# Designing a minibinder for a Cytophagales four-helix bundle

The binder covers a helical face of a four-helix bundle protein from Cytophagales, where hydrophobic and small side chains lie among charged ones. The binder has 75 residues and meets this surface mainly through its third and fourth helices.

Target sequence: MDNAMEDTVNEFWVLEPGAVYEQKPNAILDKSFAFAIRIIKLHKWLHKKHIDIAPLAKQVLRSGTSIGANAEEADAAFTKKEFASKLGISLKEAKETRYWLRLLHATEYIDEAMFTSLHTDTNELMRLLIAILKTTRESLR

Starting binder sequence: MLEKIRKLYEELKEETGDPAEGFRELLKIVIKKLGLEDDAGESIFRVLFWRAKEAAKTEEGQEEFLKIIAELADI

Backbone model:
């Protein structure tokens, strides 16, 4: 994991994968915030190293940070319907982020280690969102 | 960069009278300096400000969040 990000000098409290697994409460909020920080760092790196891909880098920046933005708003929702709607948006943004990461990797703008690390995080977020949405939507019936 | 961000935050906190509103203004300034005054910057603001509101509740939370902001602002 750490080797995938060796070109970055940003070491401020980036979550260690093992530490996150020890905590369950608010897992989606904590994981999506940590992911947002990683995506901002990816954007900075792409902007410095590969200015030619800046339009795509901005797309992944928007979608990747929106996962957490919508999850935080879902947490503040007053109704289960609103909660499910906001988390549905988070899931849509996670799917889009995964697409951009695949595209960046396929075009060799990010290497295998960077891709695997971010793609794993994205898939974990998607699994959490799908599970929460399933439970919530069943309770709305 | 941390010391610059800390000094700016203290000024904004004093001007607004509220630790959370101080963070709101700080985030606007940082995002503008990053050149992200579009939907990507709005998305960044939304995810960060939710955490900033919680961080604002304690002095320890304020300092930890300032470290995050300083790292993001260092371009």
């Amino acid at each position: 994991m750490d080797n995938a990000m060796e070109d970055t000098v940003n070491e401020f409290w980036v979550l260690e994968p093992g530490a996150v697994y020890e905590q369950k409460p608010n897992a989606i909020l904590d994981k999506s915030f940590a992911f947002a920080i990683r995506i901002i760092k990816l954007h900075k790196w792409l902007h410095k190293k590969h200015i030619d891909i800046a339009p795509l880098a901005k797309q992944v920046l928007r979608s990747g940070t929106s996962i957490g933005a919508n999850a935080e708003e879902a947490d503040a929702a007053f109704t289960k319907k609103e909660f499910a709607s906001k988390l549905g948006i988070s899931l849509k943004e996670a799917k889009e982020t995964r697409y951009w990461l695949r595209l960046l990797h396929a075009t060799e703008y990010i290497d295998e280690a960077m891709f695997t690390s971010l793609h794993t995080d994205t898939n974990e977020l998607m699994r959490l969102l799908i599970a929460i949405l399933k439970t919530t939507r069943e309770s709305l019936r | 960069m941390l010391e610059k961000i800390r000094k700016l935050y203290e000024e904004l906190k004093e001007e607004t009278g509220d630790p959370a509103e101080g963070f709101r203004e700080l985030l606007k300034i940082v995002i503008k300096k990053l050149g992200l005054e579009d939907d990507a910057g709005e998305s960044i603001f939304r995810v960060l400000f939710w955490r900033a509101k919680e961080a604002a509740k304690t002095e320890e939370g304020q300092e930890e969040f300032l470290k995050i902001i300083a790292e993001l602002a260092d371009i």

All structures and binding effects here come from computation, not measurement. Target residues are always marked "target"; all others belong to the binder.

## Round 1

Glu10, in helix 1, has no lasting target contact; Leu72, in helix 4, touches target Ile40 and makes a backbone hydrogen bond to target Lys44. What does Glu10Arg/Leu72Ile do?

Result: The pair outperforms the start in silico and becomes the running best. Ile72 keeps both contacts and adds target Ile37, while Arg10 makes none. Broader hydrophobic packing may explain this, though neither mutation is isolated.

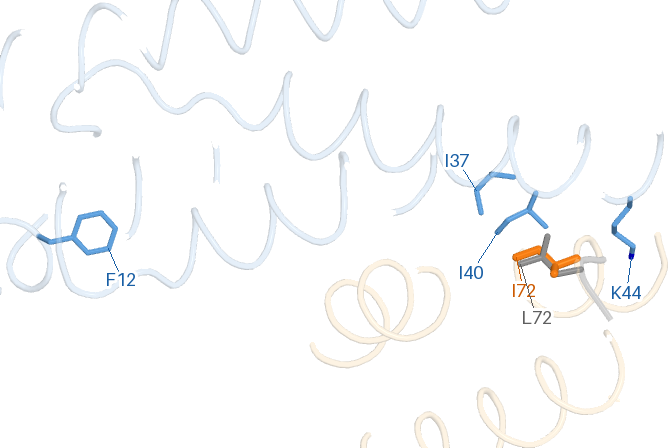
Leu72Ile, with the old side chain gray, the new one orange, and target Phe12, Ile37, Ile40 and Lys44 blue. The close-ups each come from a single predicted structure, whose polar contacts are dashed; some don't hold up in repeat predictions, and the text doesn't count them.

## Round 2

Arg51, in helix 3, forms a salt bridge with target Asp30 and lies against target Phe33; terminal Ile75 touches target Lys44. How does Arg51Ile/Ile75Gln fare?

Result: It is predicted to weaken binding greatly. No reliable pose emerges. Isoleucine cannot form the salt bridge, but either mutation could be responsible.

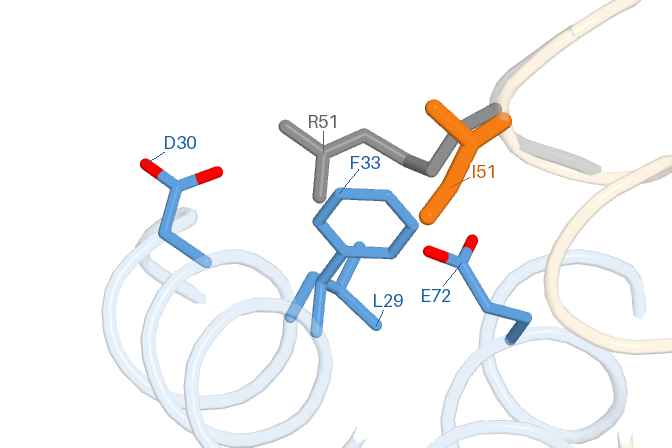
Arg51Ile overlaid on the earlier pose, with target Asp30 and Phe33.

## Round 3

Ala40, in helix 3, nestles against target Lys58, Leu61 and Arg62, and Ile75 against target Lys44. What follows from Ala40Val/Ile75Val?

Result: The predicted effect is strongly negative. Val40 keeps its partners, Val75 only grazes target Lys44, and packing disappears between Asp38 and target Lys58 and between Ile44 and target Ile40. Extra bulk at 40 may displace the helix, though Val75 may contribute.

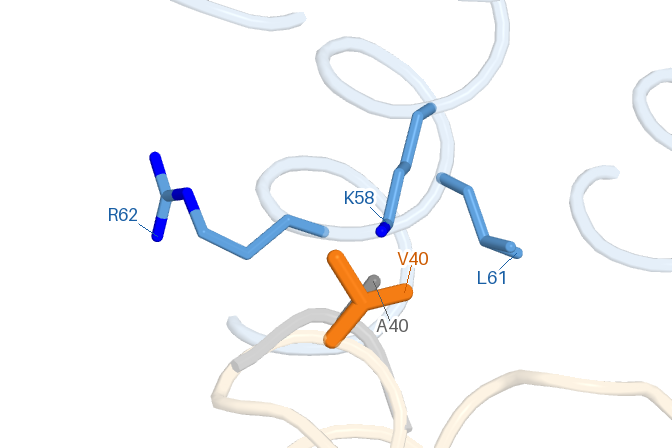
Ala40Val with target Lys58, Leu61 and Arg62.

## Round 4

Val47, in helix 3, rests on target Ala36, Gly68 and Ala69. What does Val47Asn do?

Result: It underperforms badly in silico and cannot be placed with confidence. These small target residues probably form a nonpolar hollow where an amide lacks hydrogen-bond partners.

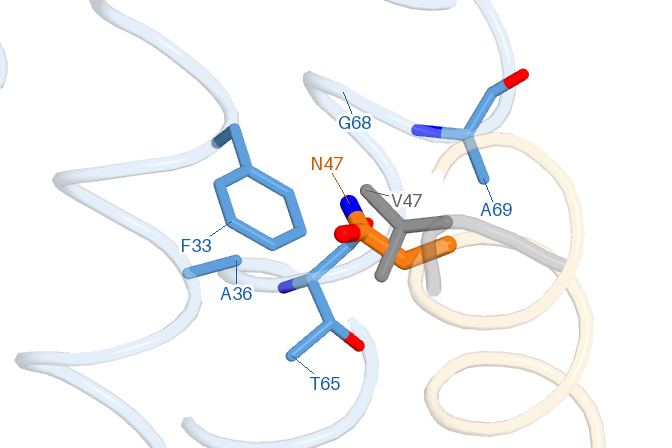
Val47Asn with target Ala36, Gly68 and Ala69.

## Round 5

Asp38, in the loop before helix 3, lies against target Lys58 in a salt bridge. How does Asp38Glu compare?

Result: The mutation is predicted to weaken binding. Glu38 holds no stable contact, and Ala40 loses target Lys58. The charge is unchanged, so the extra length probably spoils the geometry.

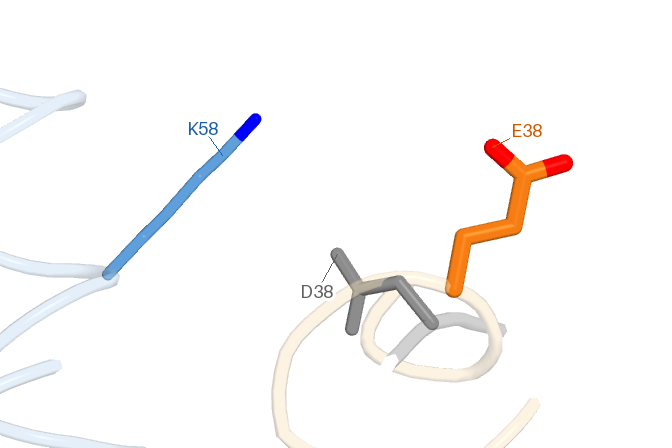
Asp38Glu with target Lys58.

## Round 6

Leu48, in helix 3, touches target Phe33, and Ile75 touches target Lys44. What happens with Leu48Lys/Ile75Glu?

Result: In silico, the pair underperforms by a wide margin, leaving the pose uncertain. Burying a charge beside the aromatic ring is plausibly costly, but the two mutations cannot be separated.

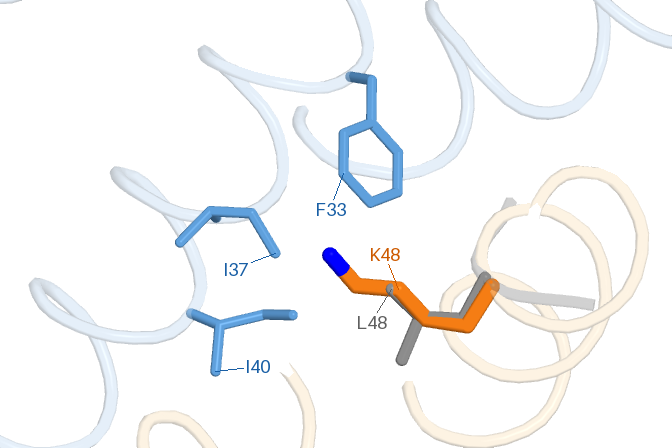
Leu48Lys overlaid on the earlier pose, with target Phe33, Ile37 and Ile40.

## Round 7

Ser43, in helix 3, hydrogen-bonds to target Thr65, Ser66 and the backbone of target Arg62; Leu48 meets target Phe33. What does Ser43Gly/Leu48Asn bring?

Result: The predicted effect is large and negative, with no dependable pose. Glycine removes the hydroxyl and tends to loosen helices, while asparagine sacrifices hydrophobic surface. Either could matter.

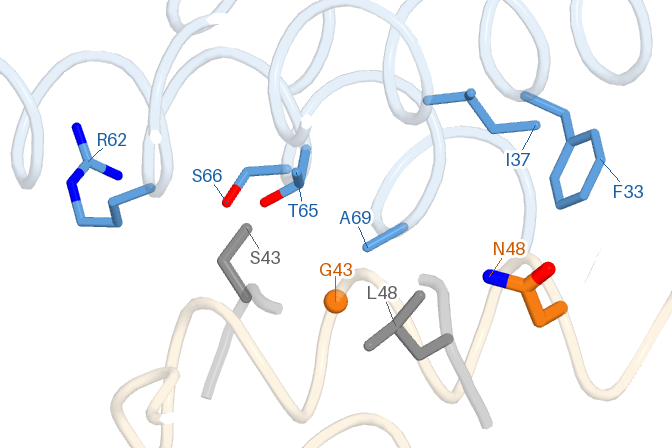
Ser43Gly/Leu48Asn with target Phe33, Arg62, Thr65 and Ser66.

## Round 8

Leu48 and Arg51 both touch target Phe33, and Arg51 pairs with target Asp30. How does Leu48Phe/Arg51Tyr fare?

Result: It underperforms in silico. Both rings meet target Phe33, Phe48 reaches target Ile40, and Tyr51 hydrogen-bonds to target Glu72 and the target Leu29 backbone. Losing the salt bridge and Val47's contact with target Ala36 may outweigh these additions.

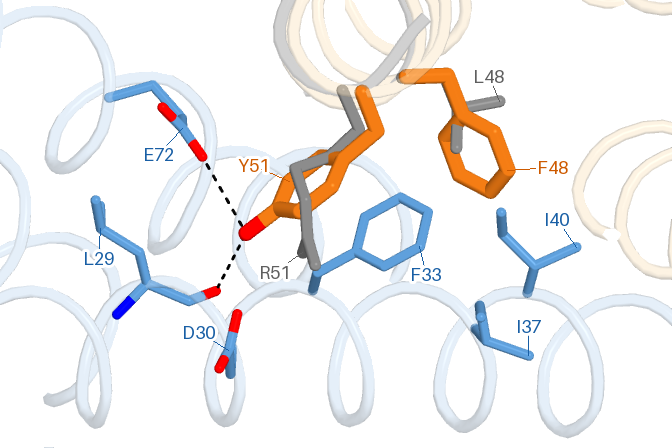
Leu48Phe/Arg51Tyr with target Leu29, Asp30, Phe33, Ile40 and Glu72.

## Round 9

Val47 covers target Ala36, Gly68 and Ala69; Glu71, in helix 4, forms a salt bridge with target Lys41. What does Val47Gly/Glu71Leu do?

Result: The pair is predicted to weaken binding sharply, and its placement is unreliable. Glycine would leave the hollow empty and leucine cannot pair with lysine, so both may contribute.

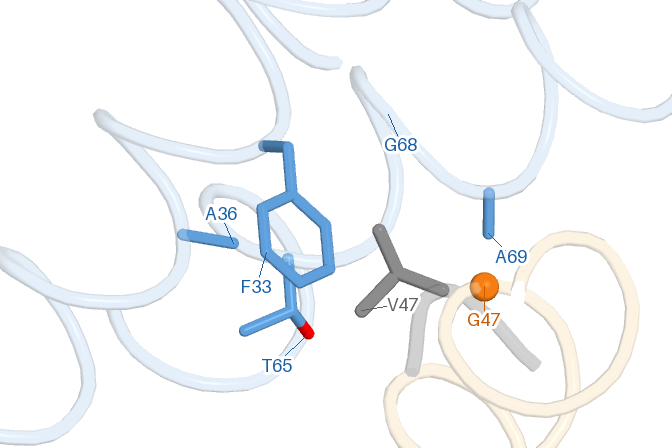
Val47Gly with target Ala36, Gly68 and Ala69.

## Round 10

Arg51 engages target Asp30 and Phe33, while Ala73, in the tail, just brushes target Lys44. What about Arg51Ile/Ala73Tyr?

Result: The predicted effect is strongly negative, and the pose is unresolved. Sharing Arg51Ile with round 2 casts suspicion on that mutation without isolating it.

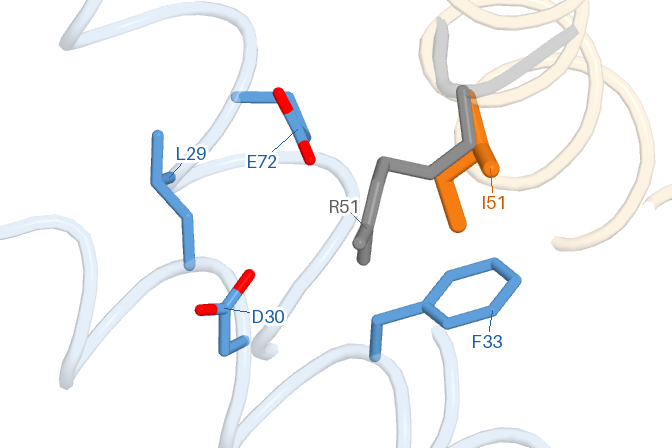
Arg51Ile overlaid on the earlier pose, with target Asp30 and Phe33.

## Round 11

Val47 sits over target Ala36, Gly68 and Ala69. How does Val47His compare?

Result: It underperforms severely in silico, with no trustworthy pose. Together with asparagine and glycine, histidine suggests that this site needs filling with something compact and nonpolar.

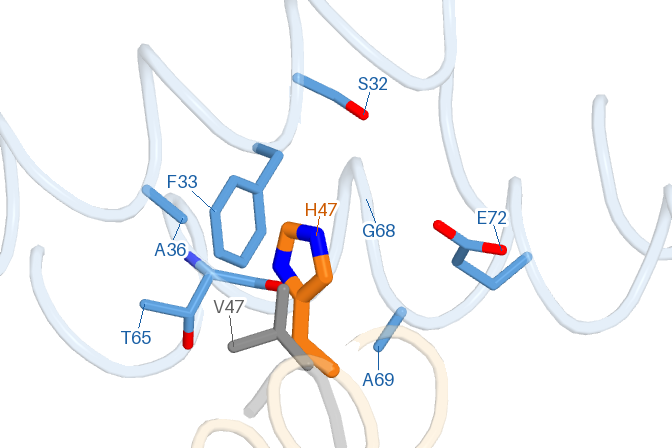
Val47His with target Ala36, Gly68 and Ala69.

## Round 12

Asp38 pairs with target Lys58; Arg51 contacts target Asp30 and Phe33. What follows from Asp38Glu/Arg51Lys?

Result: The mutations are predicted to weaken binding greatly. Glu38 and Ala40 lose target Lys58, and Ile44 loses target Ile40. The drop exceeds that of Asp38Glu alone, suggesting an added cost from Lys51, although it keeps both of arginine's contacts.

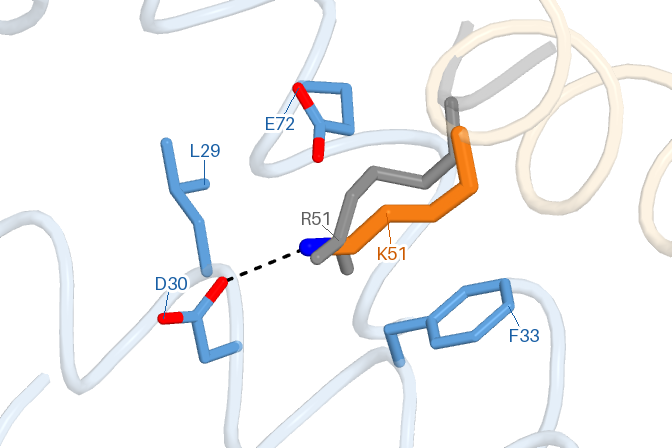
Arg51Lys with target Asp30 and Phe33.

## Round 13

Ile44, in helix 3, touches target Ile40, Leu61 and Thr65. What does Ile44Val do?

Result: It is predicted to strengthen binding and joins the running best. Val44 keeps target Ile40 and Leu61, while Val47 takes over target Thr65. The smaller side chain may let the helix settle more comfortably.

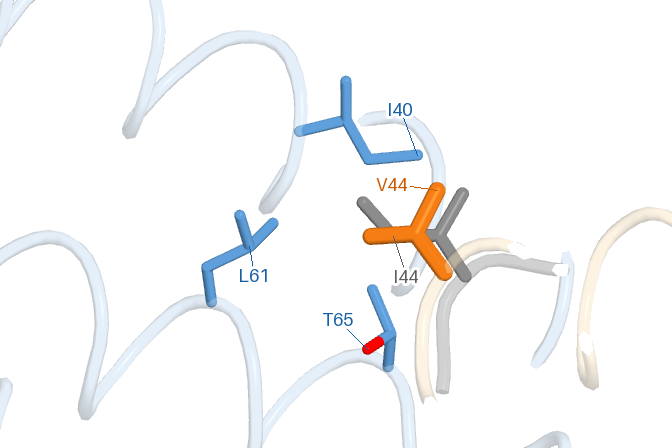
Ile44Val with target Ile40, Leu61 and Thr65.

## Round 14

Leu2, in helix 1, makes no lasting target contact. How does Leu2Ser fare?

Result: The predicted effect is neutral, so the running best stands. Ser2 also makes no contact, and distance from the interface likely explains the indifference.

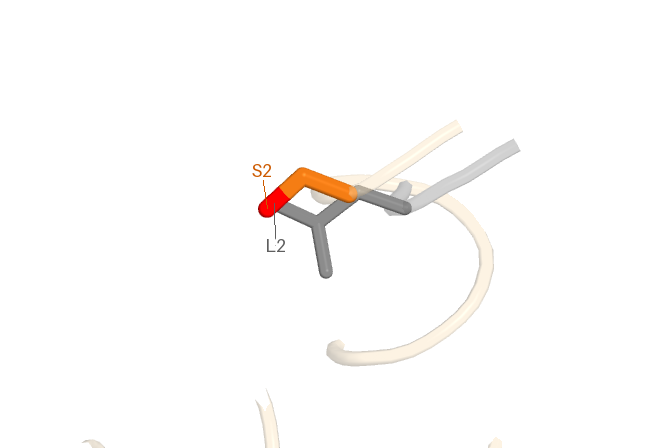
Leu2Ser, with no target residue near enough to draw.

## Round 15

Glu37, in the loop before helix 3, has no stable target partner. What happens with Glu37Met?

Result: Predicted binding is essentially unchanged, and the mutation is not kept. Met37 finds no partner either, so this charge seems dispensable.

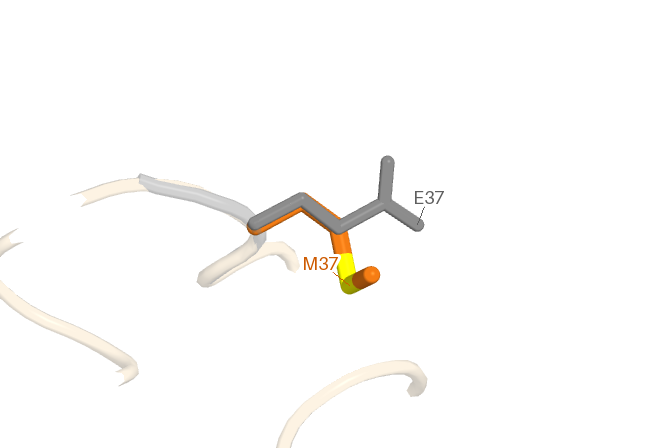
Glu37Met, with no target residue near enough to draw.

## Round 16

In helix 3, Glu42 has no regular target contact, while Trp50 lies across target Glu72, Glu73 and Ala76. What does Glu42Lys/Trp50Tyr bring?

Result: It roughly matches the running best in silico and is set aside. Tyr50 keeps both glutamates but loses target Ala76, and Asp39 loses target Arg62. A smaller ring apparently suffices.

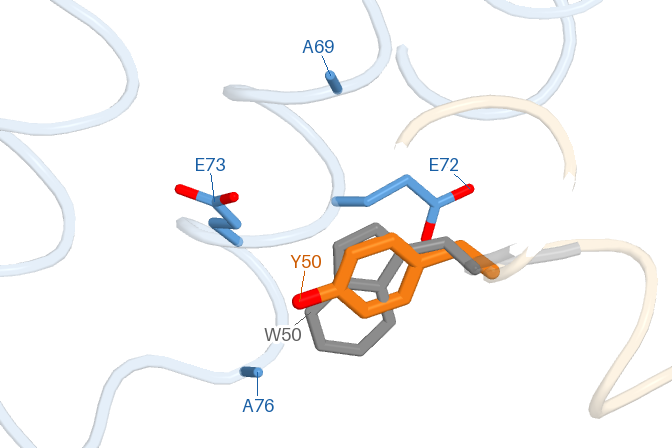
Trp50Tyr with target Glu72, Glu73 and Ala76.

## Round 17

Glu37 lacks a stable partner; Trp50 covers target Glu72, Glu73 and Ala76. How does Glu37Met/Trp50Tyr compare?

Result: The predicted effect is again neutral, and neither mutation is kept. Met37 stays unengaged and Tyr50 touches only the glutamates, suggesting that target Ala76 contributes little.

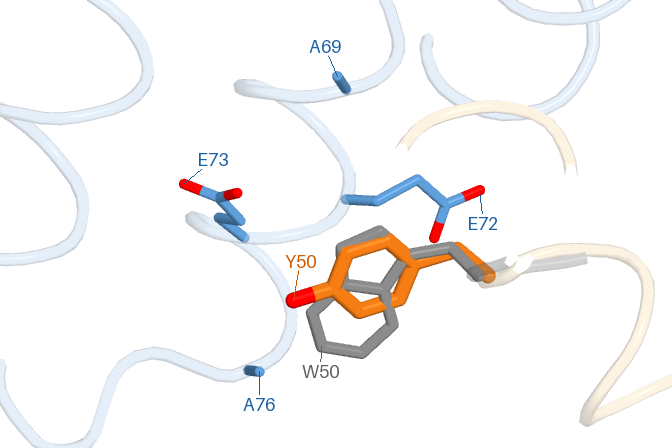
Trp50Tyr with target Ala69, Glu72, Glu73 and Ala76.

## Round 18

Neither Leu34, in helix 2, nor Glu37 consistently touches the target. What does Leu34Met/Glu37Met do?

Result: The pair outperforms the running best in silico and replaces it. Met34 grazes target Ile40 and Lys44, while Met37 stays unengaged. Ile72 gains target Lys41, and Asp74 forms a salt bridge with target Lys44, which loses its backbone hydrogen bonds from Glu71 and Asp74. Since Glu37Met alone is neutral, flexible Met34 is the likelier cause, perhaps by repositioning the binder's tail.

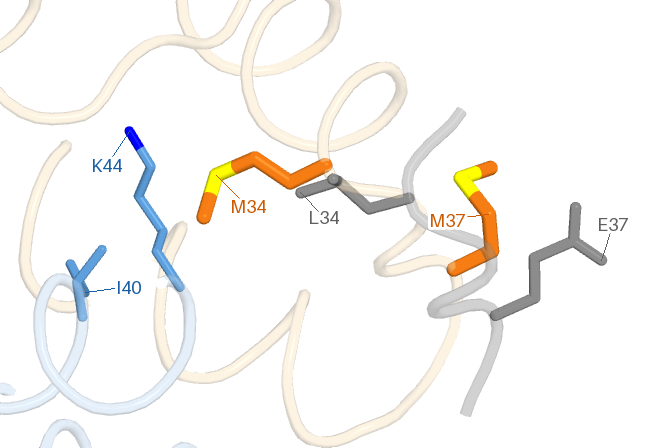
Leu34Met/Glu37Met with target Ile40 and Lys44.

## What this target wants

The overall best design carries Glu10Arg/Leu34Met/Glu37Met/Ile44Val/Leu72Ile and far outperforms the start in silico, with a confidently predicted interface.

Final binder sequence: MLEKIRKLYRELKEETGDPAEGFRELLKIVIKKMGLMDDAGESVFRVLFWRAKEAAKTEEGQEEFLKIIAEIADI

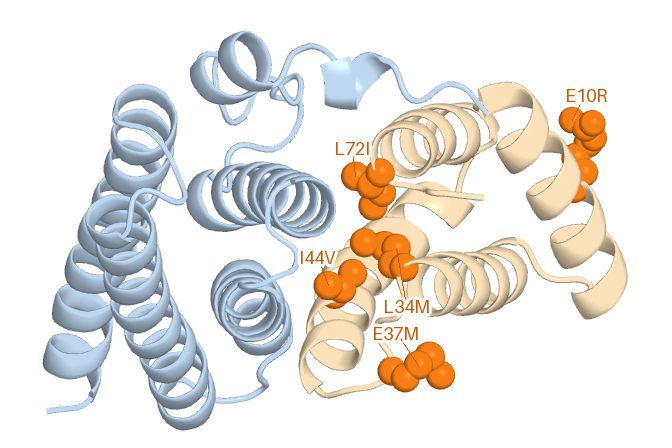
The final complex, with the target pale blue, the binder pale orange, and side chains that differ from the start as orange spheres.

The predictions favor compact side chains along helix 3: alanine at 40, valine at 44, and especially valine at 47, over target Ala36, Gly68 and Ala69. Paired mutations suggest keeping the hydrogen-bonding Ser43, the hydrophobic Leu48 against target Phe33, and Arg51 opposite target Asp30. Position 50 accepts tryptophan or tyrosine.

Around that core, the predictions favor the short Asp38 beside target Lys58 and, less certainly, Met34 and Ile72 near target Ile40, with Glu71 and Asp74 facing target Lys41 and Lys44. They argue against lengthening residue 38 or making 47 polar, and probably against removing the side chain at 47, enlarging 40, making 48 polar or replacing Arg51.